# Minibinder variants against a Lin0512 family protein

## Target and site

The target was a Lin0512 family protein. Its site was a surface made mostly of β-strands, met by two helices of a 70-residue minibinder. All structures were computed, and every effect reported here rests on a prediction rather than a measurement.

Target sequence: MKQVMFVELGMGVDLHGQDVTKAAVRAVRNAIERNSMPGMRALVDGDTGRMQVRVHLAVPADADRLDHEAVKAVFPYGAVSIQVTSGGMLAPSGIFLADKNDRNEQIYVVNAAVEVGI

Starting binder: GPEELFIDKLKFKSMLNFAKPLSKKEETKPLAKAVLNKVLGQIDSSPNRDDPTIQKFVKIAKAMLKELNS

A model of the two together, with the target as the first chain:
């Protein structure tokens, strides 16, 4: 449908506190930290309204609690859409830290694939 | 360090888990290929690349790509 110019891959974790939004935001920040966004601005000749950003998130738990606006806010411009699927990982930490608001001993791992194009 | 290796194992395992269902649908096969190629590139630049578990992930990623390209 649209021409995909590049794909960036990220991973985000929440080691304690089981916050799916924090993990997702970290995943998309990790995906774009390789400076993909400045290259995209040049490709659209400064017309950032033409840039489309499709975010695929694989989320291991609490998908219904995911703050989509917090994820979209990571991107400085572009028309951002988010697709959420079951995925990622619940990984055992072996440590329970009540002062970090743990609900269990699981690490939330979220994967992101960020497709950028026109 | 041992903490860095643990994080690498989480990252690459979760990325393979991400790619697997994408590889099963025609509409997402191009994304699955992109994910797998990124995994291989990130492993190649990792200081933990020679770890036996990480090398097992390399083999899995290459096998999935071979299937997708056949």
């Amino acid at each position: 449908m649209k021409q995909v110019m590049f794909v960036e891959l990220g991973m985000g974790v929440d080691l304690h506190g089981q916050d799916v939004t924090k993990a997702a935001v970290r995943a998309v920040r990790n995906a774009i930290e390789r400076n993909s966004m400045p290259g995209m601005r040049a490709l659209v000749d400064g017309d950032t309204g033409r840039m489309q950003v499709r975010v695929h998130l694989a989320v291991p738990a609490d998908a219904d609690r995911l703050d989509h606006e917090a994820v979209k806010a990571v991107f400085p411009y572009g028309a951002v859409s988010i697709q959420v699927t079951s995925g990622g990982m619940l990984a055992p930490s072996g440590i329970f830290l009540a002062d970090k608001n743990d609900r269990n001993e699981q690490i939330y791992v979220v994967n992101a694939a960020v497709e950028v194009g026109i | 360090g041992p903490e860095e290796l643990f994080i690498d194992k989480l990252k690459f395992k979760s990325m393979l888990n991400f790619a697997k269902p994408l590889s099963k649908k025609e509409e997402t096969k191009p994304l699955a290929k992109a994910v797998l190629n990124k995994v291989l590139g990130q492993i190649d630049s990792s200081p933990n690349r020679d770890d036996p578990t990480i090398q097992k992930f390399v083999k899995i990623a290459k096998a999935m790509l071979k299937e997708l390209n056949s």

At the start, binder helix 1 presented L10, K11, K13, S14, M15 and F18 to the target, while helix 2 supplied L31, A34, V35 and K38. Each candidate was made from the reference, meaning the best design so far, and ranked against it.

## The two helices on the sheet

Tried F18→L in helix 1; binding to the target dropped, per model. The phenylalanine had lain among target L9, H56, A58, N111, A112 and A113, and with leucine the binder could not be placed reliably. A smaller, branched side chain probably covered this patch less well than the flat ring. F18 stayed.

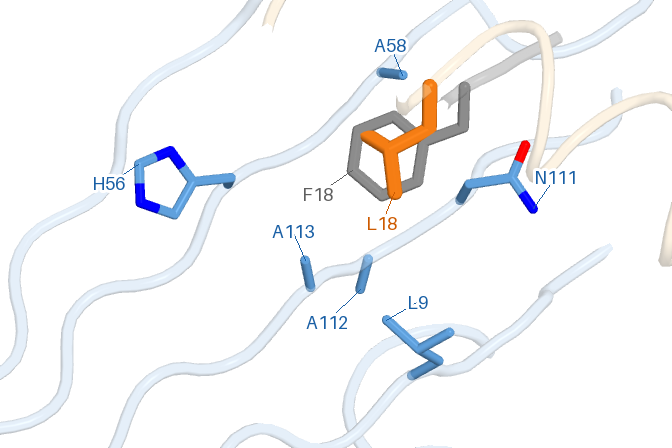
F18→L, with the old side chain in gray, the new one in orange, and target L9, H56, A58, N111, A112 and A113 in blue. Throughout, dashed lines are the polar contacts of just the one model drawn; the text goes by what most predictions agree on, which may be fewer bonds.

A34→T in helix 2 improved predicted binding. Both residues touched target V7, and the β-branched threonine may have fitted the valine more closely. Elsewhere, binder N17 gained a hydrogen bond to the backbone of target G88, while binder M15 and L31 eased away from target L9 and E115, respectively. This candidate became the reference.

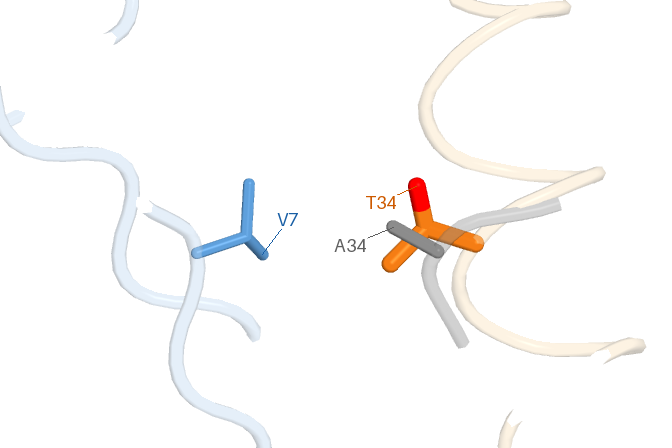
A34→T beside target V7.

The S14→L mutant, in helix 1, looked like a step backward in the prediction. Serine had rested against target G88 and hydrogen-bonded to N111; leucine reached G88 and M89 but could not make that bond. Binder L10 also lost target V109, binder K13 lost target M89, and the hydrogen bond from binder N17 disappeared, suggesting that the extra bulk unsettled the helix. S14 was kept.

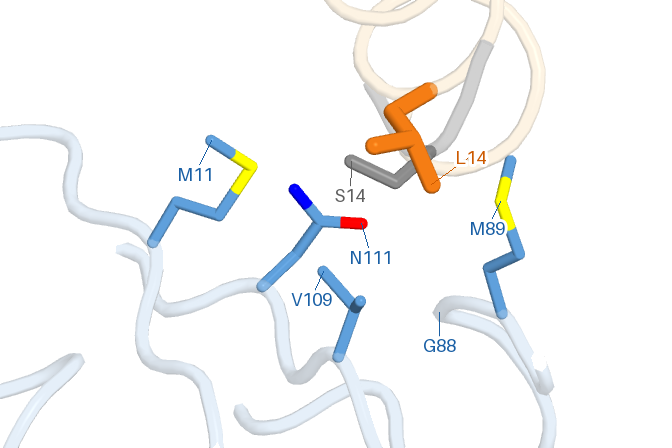
S14→L with target M11, G88, M89, V109 and N111.

Tried F18→L again, now with T34 present; modelled binding fell. Leucine retained target A58, N111 and A113 but gave up H56 and A112. Binder M15 picked up target L9, G10 and N111, which apparently did not make up for the missing ring. The reference was unchanged.

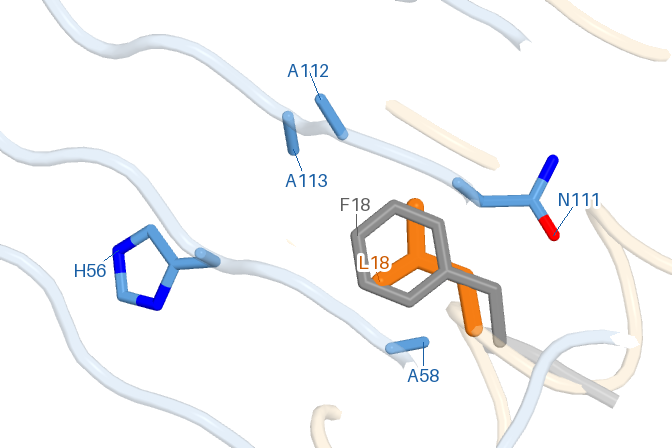
F18→L with target H56, A58, N111, A112 and A113.

F18→Y sharply weakened predicted binding. The phenylalanine's seat between target H56, A58 and N111 to A113 gave way to an uncertain complex. Tyrosine adds only a hydroxyl, so the patch may have offered that group neither room nor a hydrogen-bond partner. The candidate was dropped.

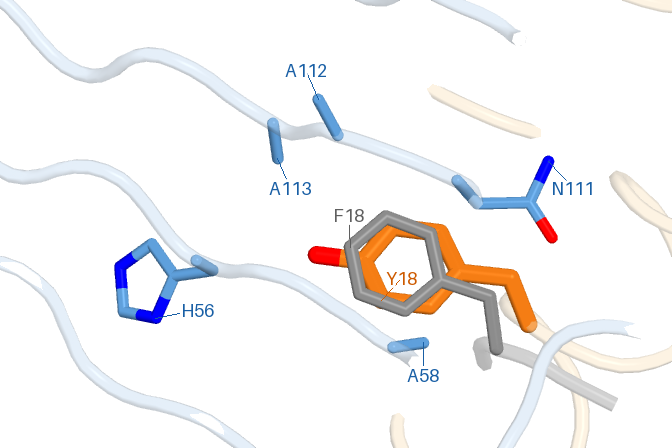
F18→Y among target H56, A58, N111, A112 and A113.

Honestly, the S14→N mutant looked like a large step backward for computed binding. No dependable arrangement replaced the one in which serine met target G88 and N111. Asparagine can also form hydrogen bonds, so polarity alone seemed insufficient, and serine's short reach probably mattered. Serine stayed.

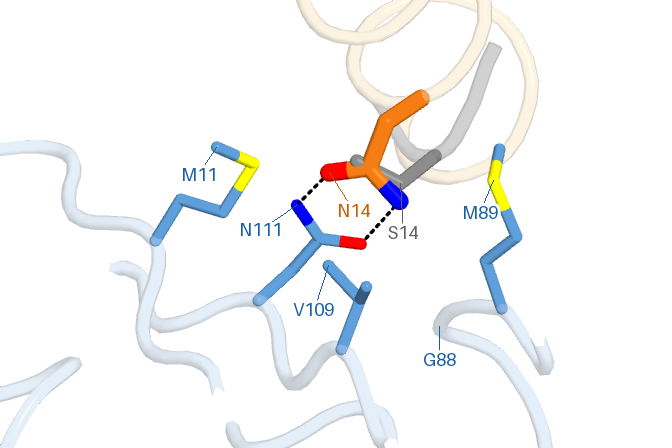
S14→N near target M11, G88, M89, V109 and N111.

## The face of helix 2

Tried L31→H; binding fell steeply, per model. Leucine had leaned on target H56 and A113, whereas the histidine candidate had no well-defined position on the target. A rigid, polar ring was plausibly a poor replacement for an aliphatic group beside the alanine's methyl. L31 was retained.

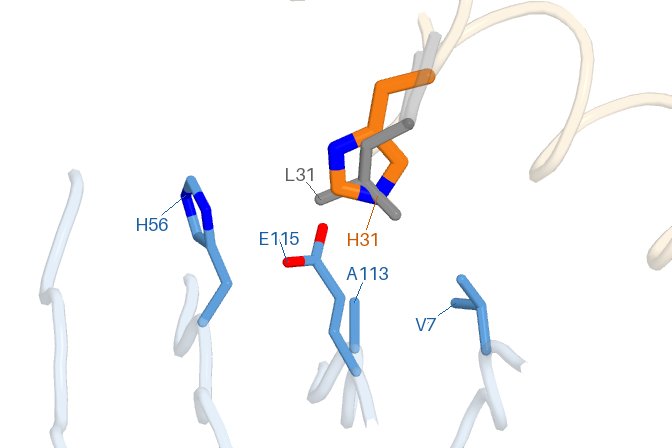
L31→H with target V7, H56, A113 and E115.

V35→Y greatly weakened expected binding. Valine had made a compact hydrophobic contact with target L9, and with tyrosine the docking became unreliable. The gap between helix and strand may have been too narrow for the ring. The substitution was set aside.

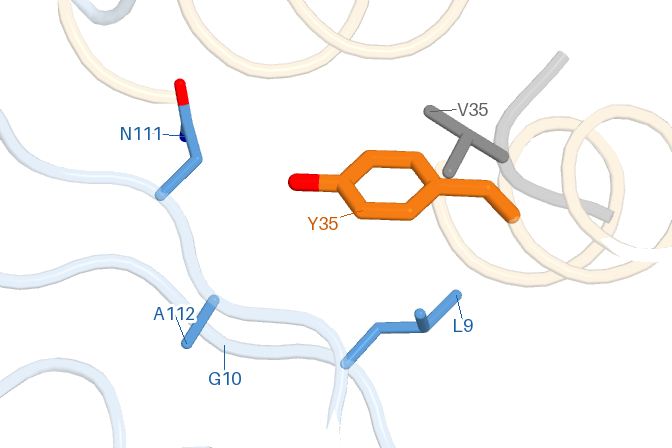
V35→Y with target L9, G10, N111 and A112.

## Helix 1 beside target G88 and M89

The N17→D mutant looked like a major setback in the model. Asparagine had hydrogen-bonded to the backbone of G88, in a target loop; the aspartate complex was too uncertain to read. Aspartate is similar in shape but charged and without the amide donor, which would be costly if the partner was a backbone carbonyl. N17 stayed.

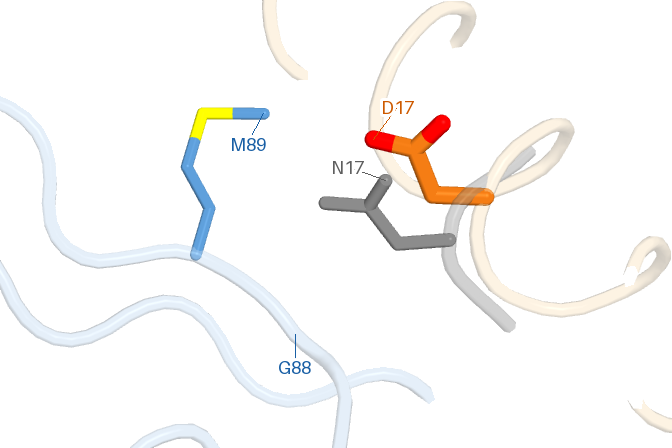
N17→D beside target G88 and M89.

Tried S14→Y; predicted binding dropped heavily. The binder no longer settled convincingly on the target. A large ring in the space serine had occupied by target G88 and N111 probably held the helix off the sheet, in keeping with the leucine and asparagine results. The reference stood.

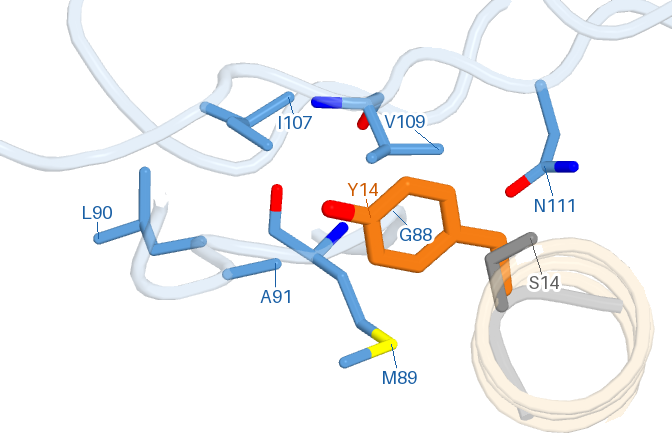
S14→Y laid onto the earlier design's pose, with target G88, M89, L90, A91, I107, V109 and N111.

K13→F weakened modelled binding by a wide margin. Lysine had lain against target M89, and the candidate gave no trustworthy geometry to compare. Phenylalanine ordinarily pairs well with methionine, so the contacts did not explain this loss. K13 was kept.

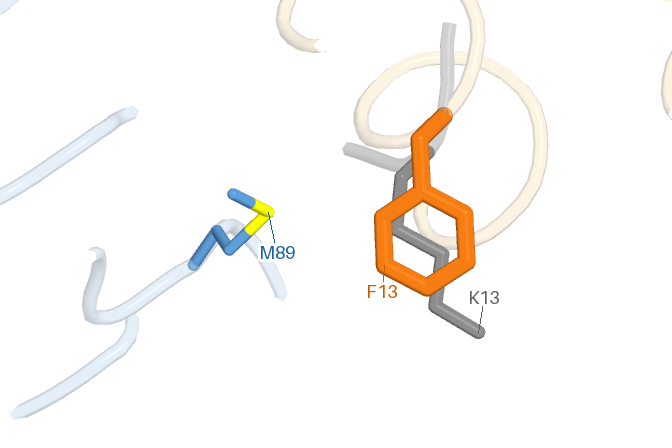
K13→F next to target M89.

## Along target V7 to M11

The T34→W mutant, on helix 2, looked like a step down in predicted affinity. Threonine had touched only target V7, while tryptophan spread across V7, E8 and L9. The wider footprint did not account for the result, though fitting so large a ring may have introduced strain. T34 remained.

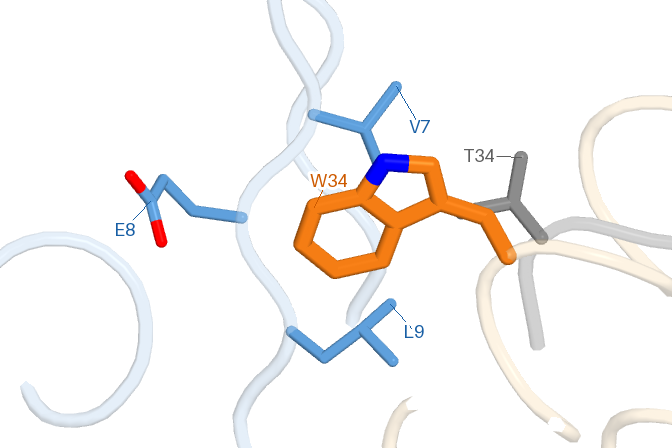
T34→W with target V7, E8 and L9.

Tried L10→I in helix 1; binding to the target rose, per model. In the reference, leucine had contacted target M11 and V109. Isoleucine kept V109 and traded M11 for M89 and A91. The two side chains are hydrophobic isomers, so the gain likely came from shape, with branching nearer the backbone suiting this patch. I10 was carried forward alongside T34.

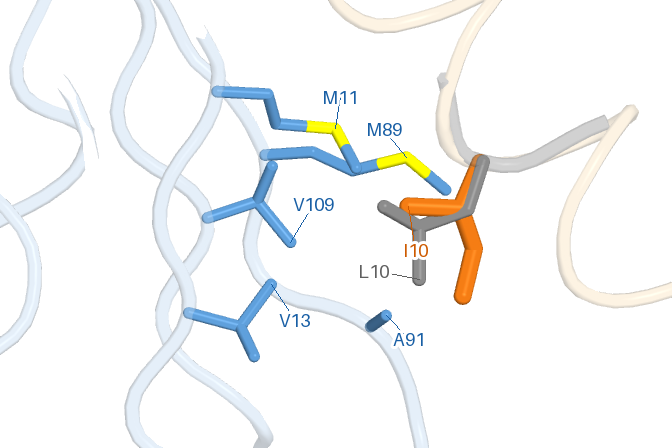
L10→I among target M11, V13, M89, A91 and V109.

M15→F, also in helix 1, strengthened computed binding. Methionine had only grazed target L9 and N111, whereas phenylalanine settled against L9, G10, M11 and N111. Having no side chain, target G10 probably left a shallow hollow that a flat ring could fill. This candidate became the reference.

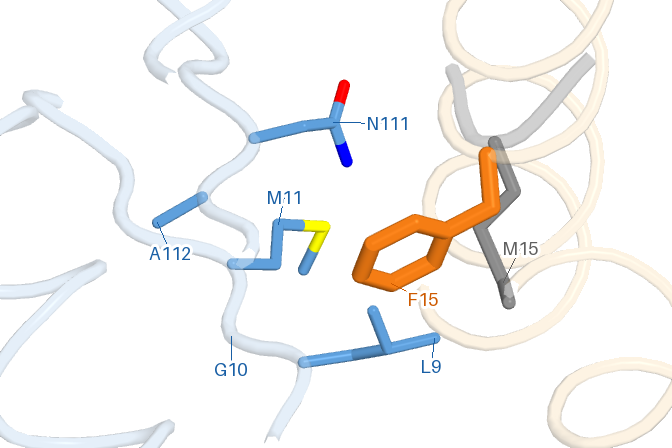
M15→F with target L9, G10, M11, N111 and A112.

## Helix 1 from position 14 onward

Honestly, the S14→Q mutant looked far worse in the prediction. Serine had still hydrogen-bonded to target N111 in this reference, and glutamine left the binding mode unresolved. Every replacement tried here, polar or not, was larger than serine, pointing to limited room. S14 stayed.

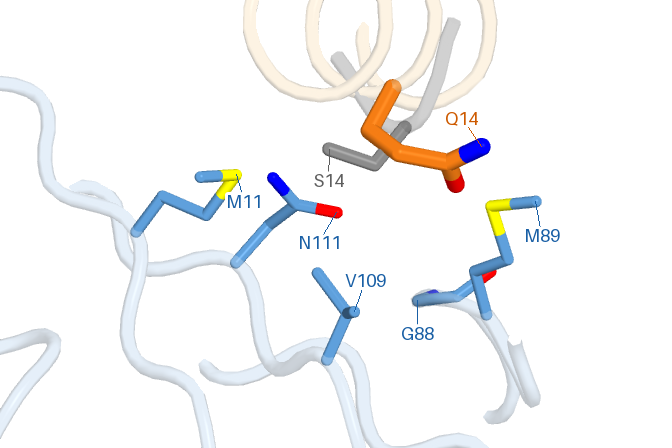
S14→Q with target M11, G88, M89, V109 and N111.

Tried F15→Y; modelled binding declined. Tyrosine kept target L9, G10 and N111 and added a hydrogen bond to the G10 backbone, but lost M11. The new bond may not have repaid the lost hydrophobic contact and the cost of stripping water from the hydroxyl. F15 was retained.

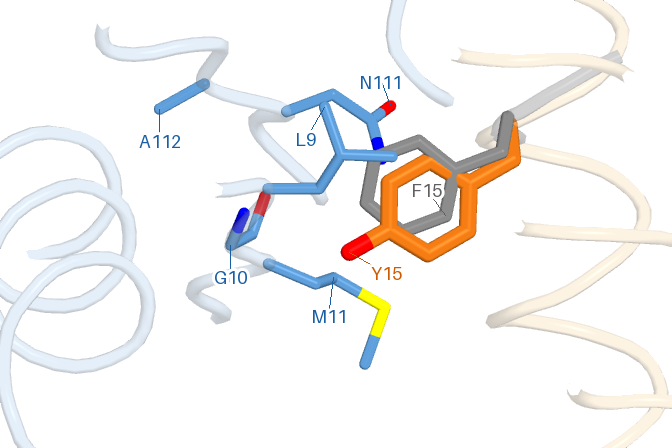
F15→Y beside target L9, G10, M11, N111 and A112.

P21→G improved predicted binding. Proline had made no consistent contact, and glycine only brushed target T85 and S86. Nearby, however, binder N17 gained target G87 and binder F18 gained target T85. Removing the rigid proline ring perhaps let this part of the helix sit closer to the target loop. G21 joined the reference.

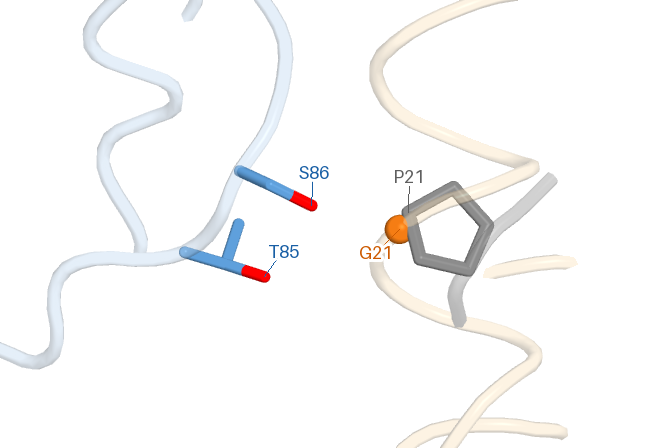
P21→G near target T85 and S86.

## The whole interface

The highest-ranked design in the series was L10→I/M15→F/P21→G/A34→T. It was predicted to bind far better than the start, and its interface was modelled with confidence.

Final binder: GPEELFIDKIKFKSFLNFAKGLSKKEETKPLAKTVLNKVLGQIDSSPNRDDPTIQKFVKIAKAMLKELNS

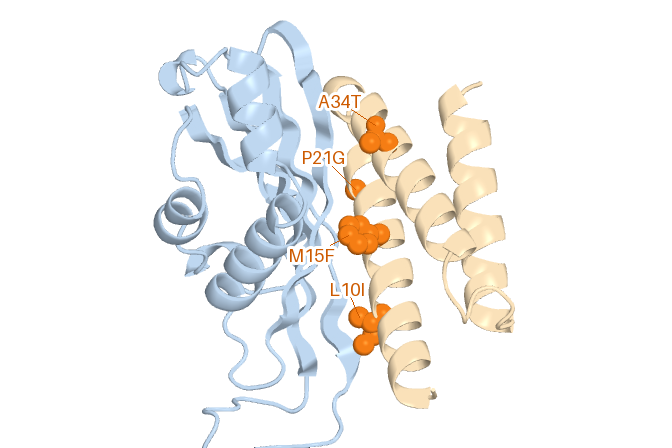
The final complex, with the target in pale blue, the binder in pale orange, and side chains that differ from the start as orange spheres.

The predictions favored a hydrophobic center built on two binder phenylalanines: F15 over target L9, G10 and M11, and F18 against target H56, A58 and N111 to A113. Around them they favored modestly sized, branched side chains, with binder I10 on target A91 and V109, L31 on target H56 and A113, T34 on target V7, and V35 on target L9.

The preferred polar contacts came from a small serine at binder position 14, bonded to target N111, and a neutral asparagine at 17, bonded to the target G88 backbone. At the binder's edges, lysine did better than phenylalanine at 13, and glycine better than proline at 21.

The predictions disfavored larger residues at binder position 14, tyrosine at 15 or 18, leucine at 18, aspartate at 17, histidine at 31, and bulky aromatics at 34 or 35. Overall they appeared to favor a close match of size and shape, since neither a wider footprint nor an extra hydrogen bond guaranteed a gain.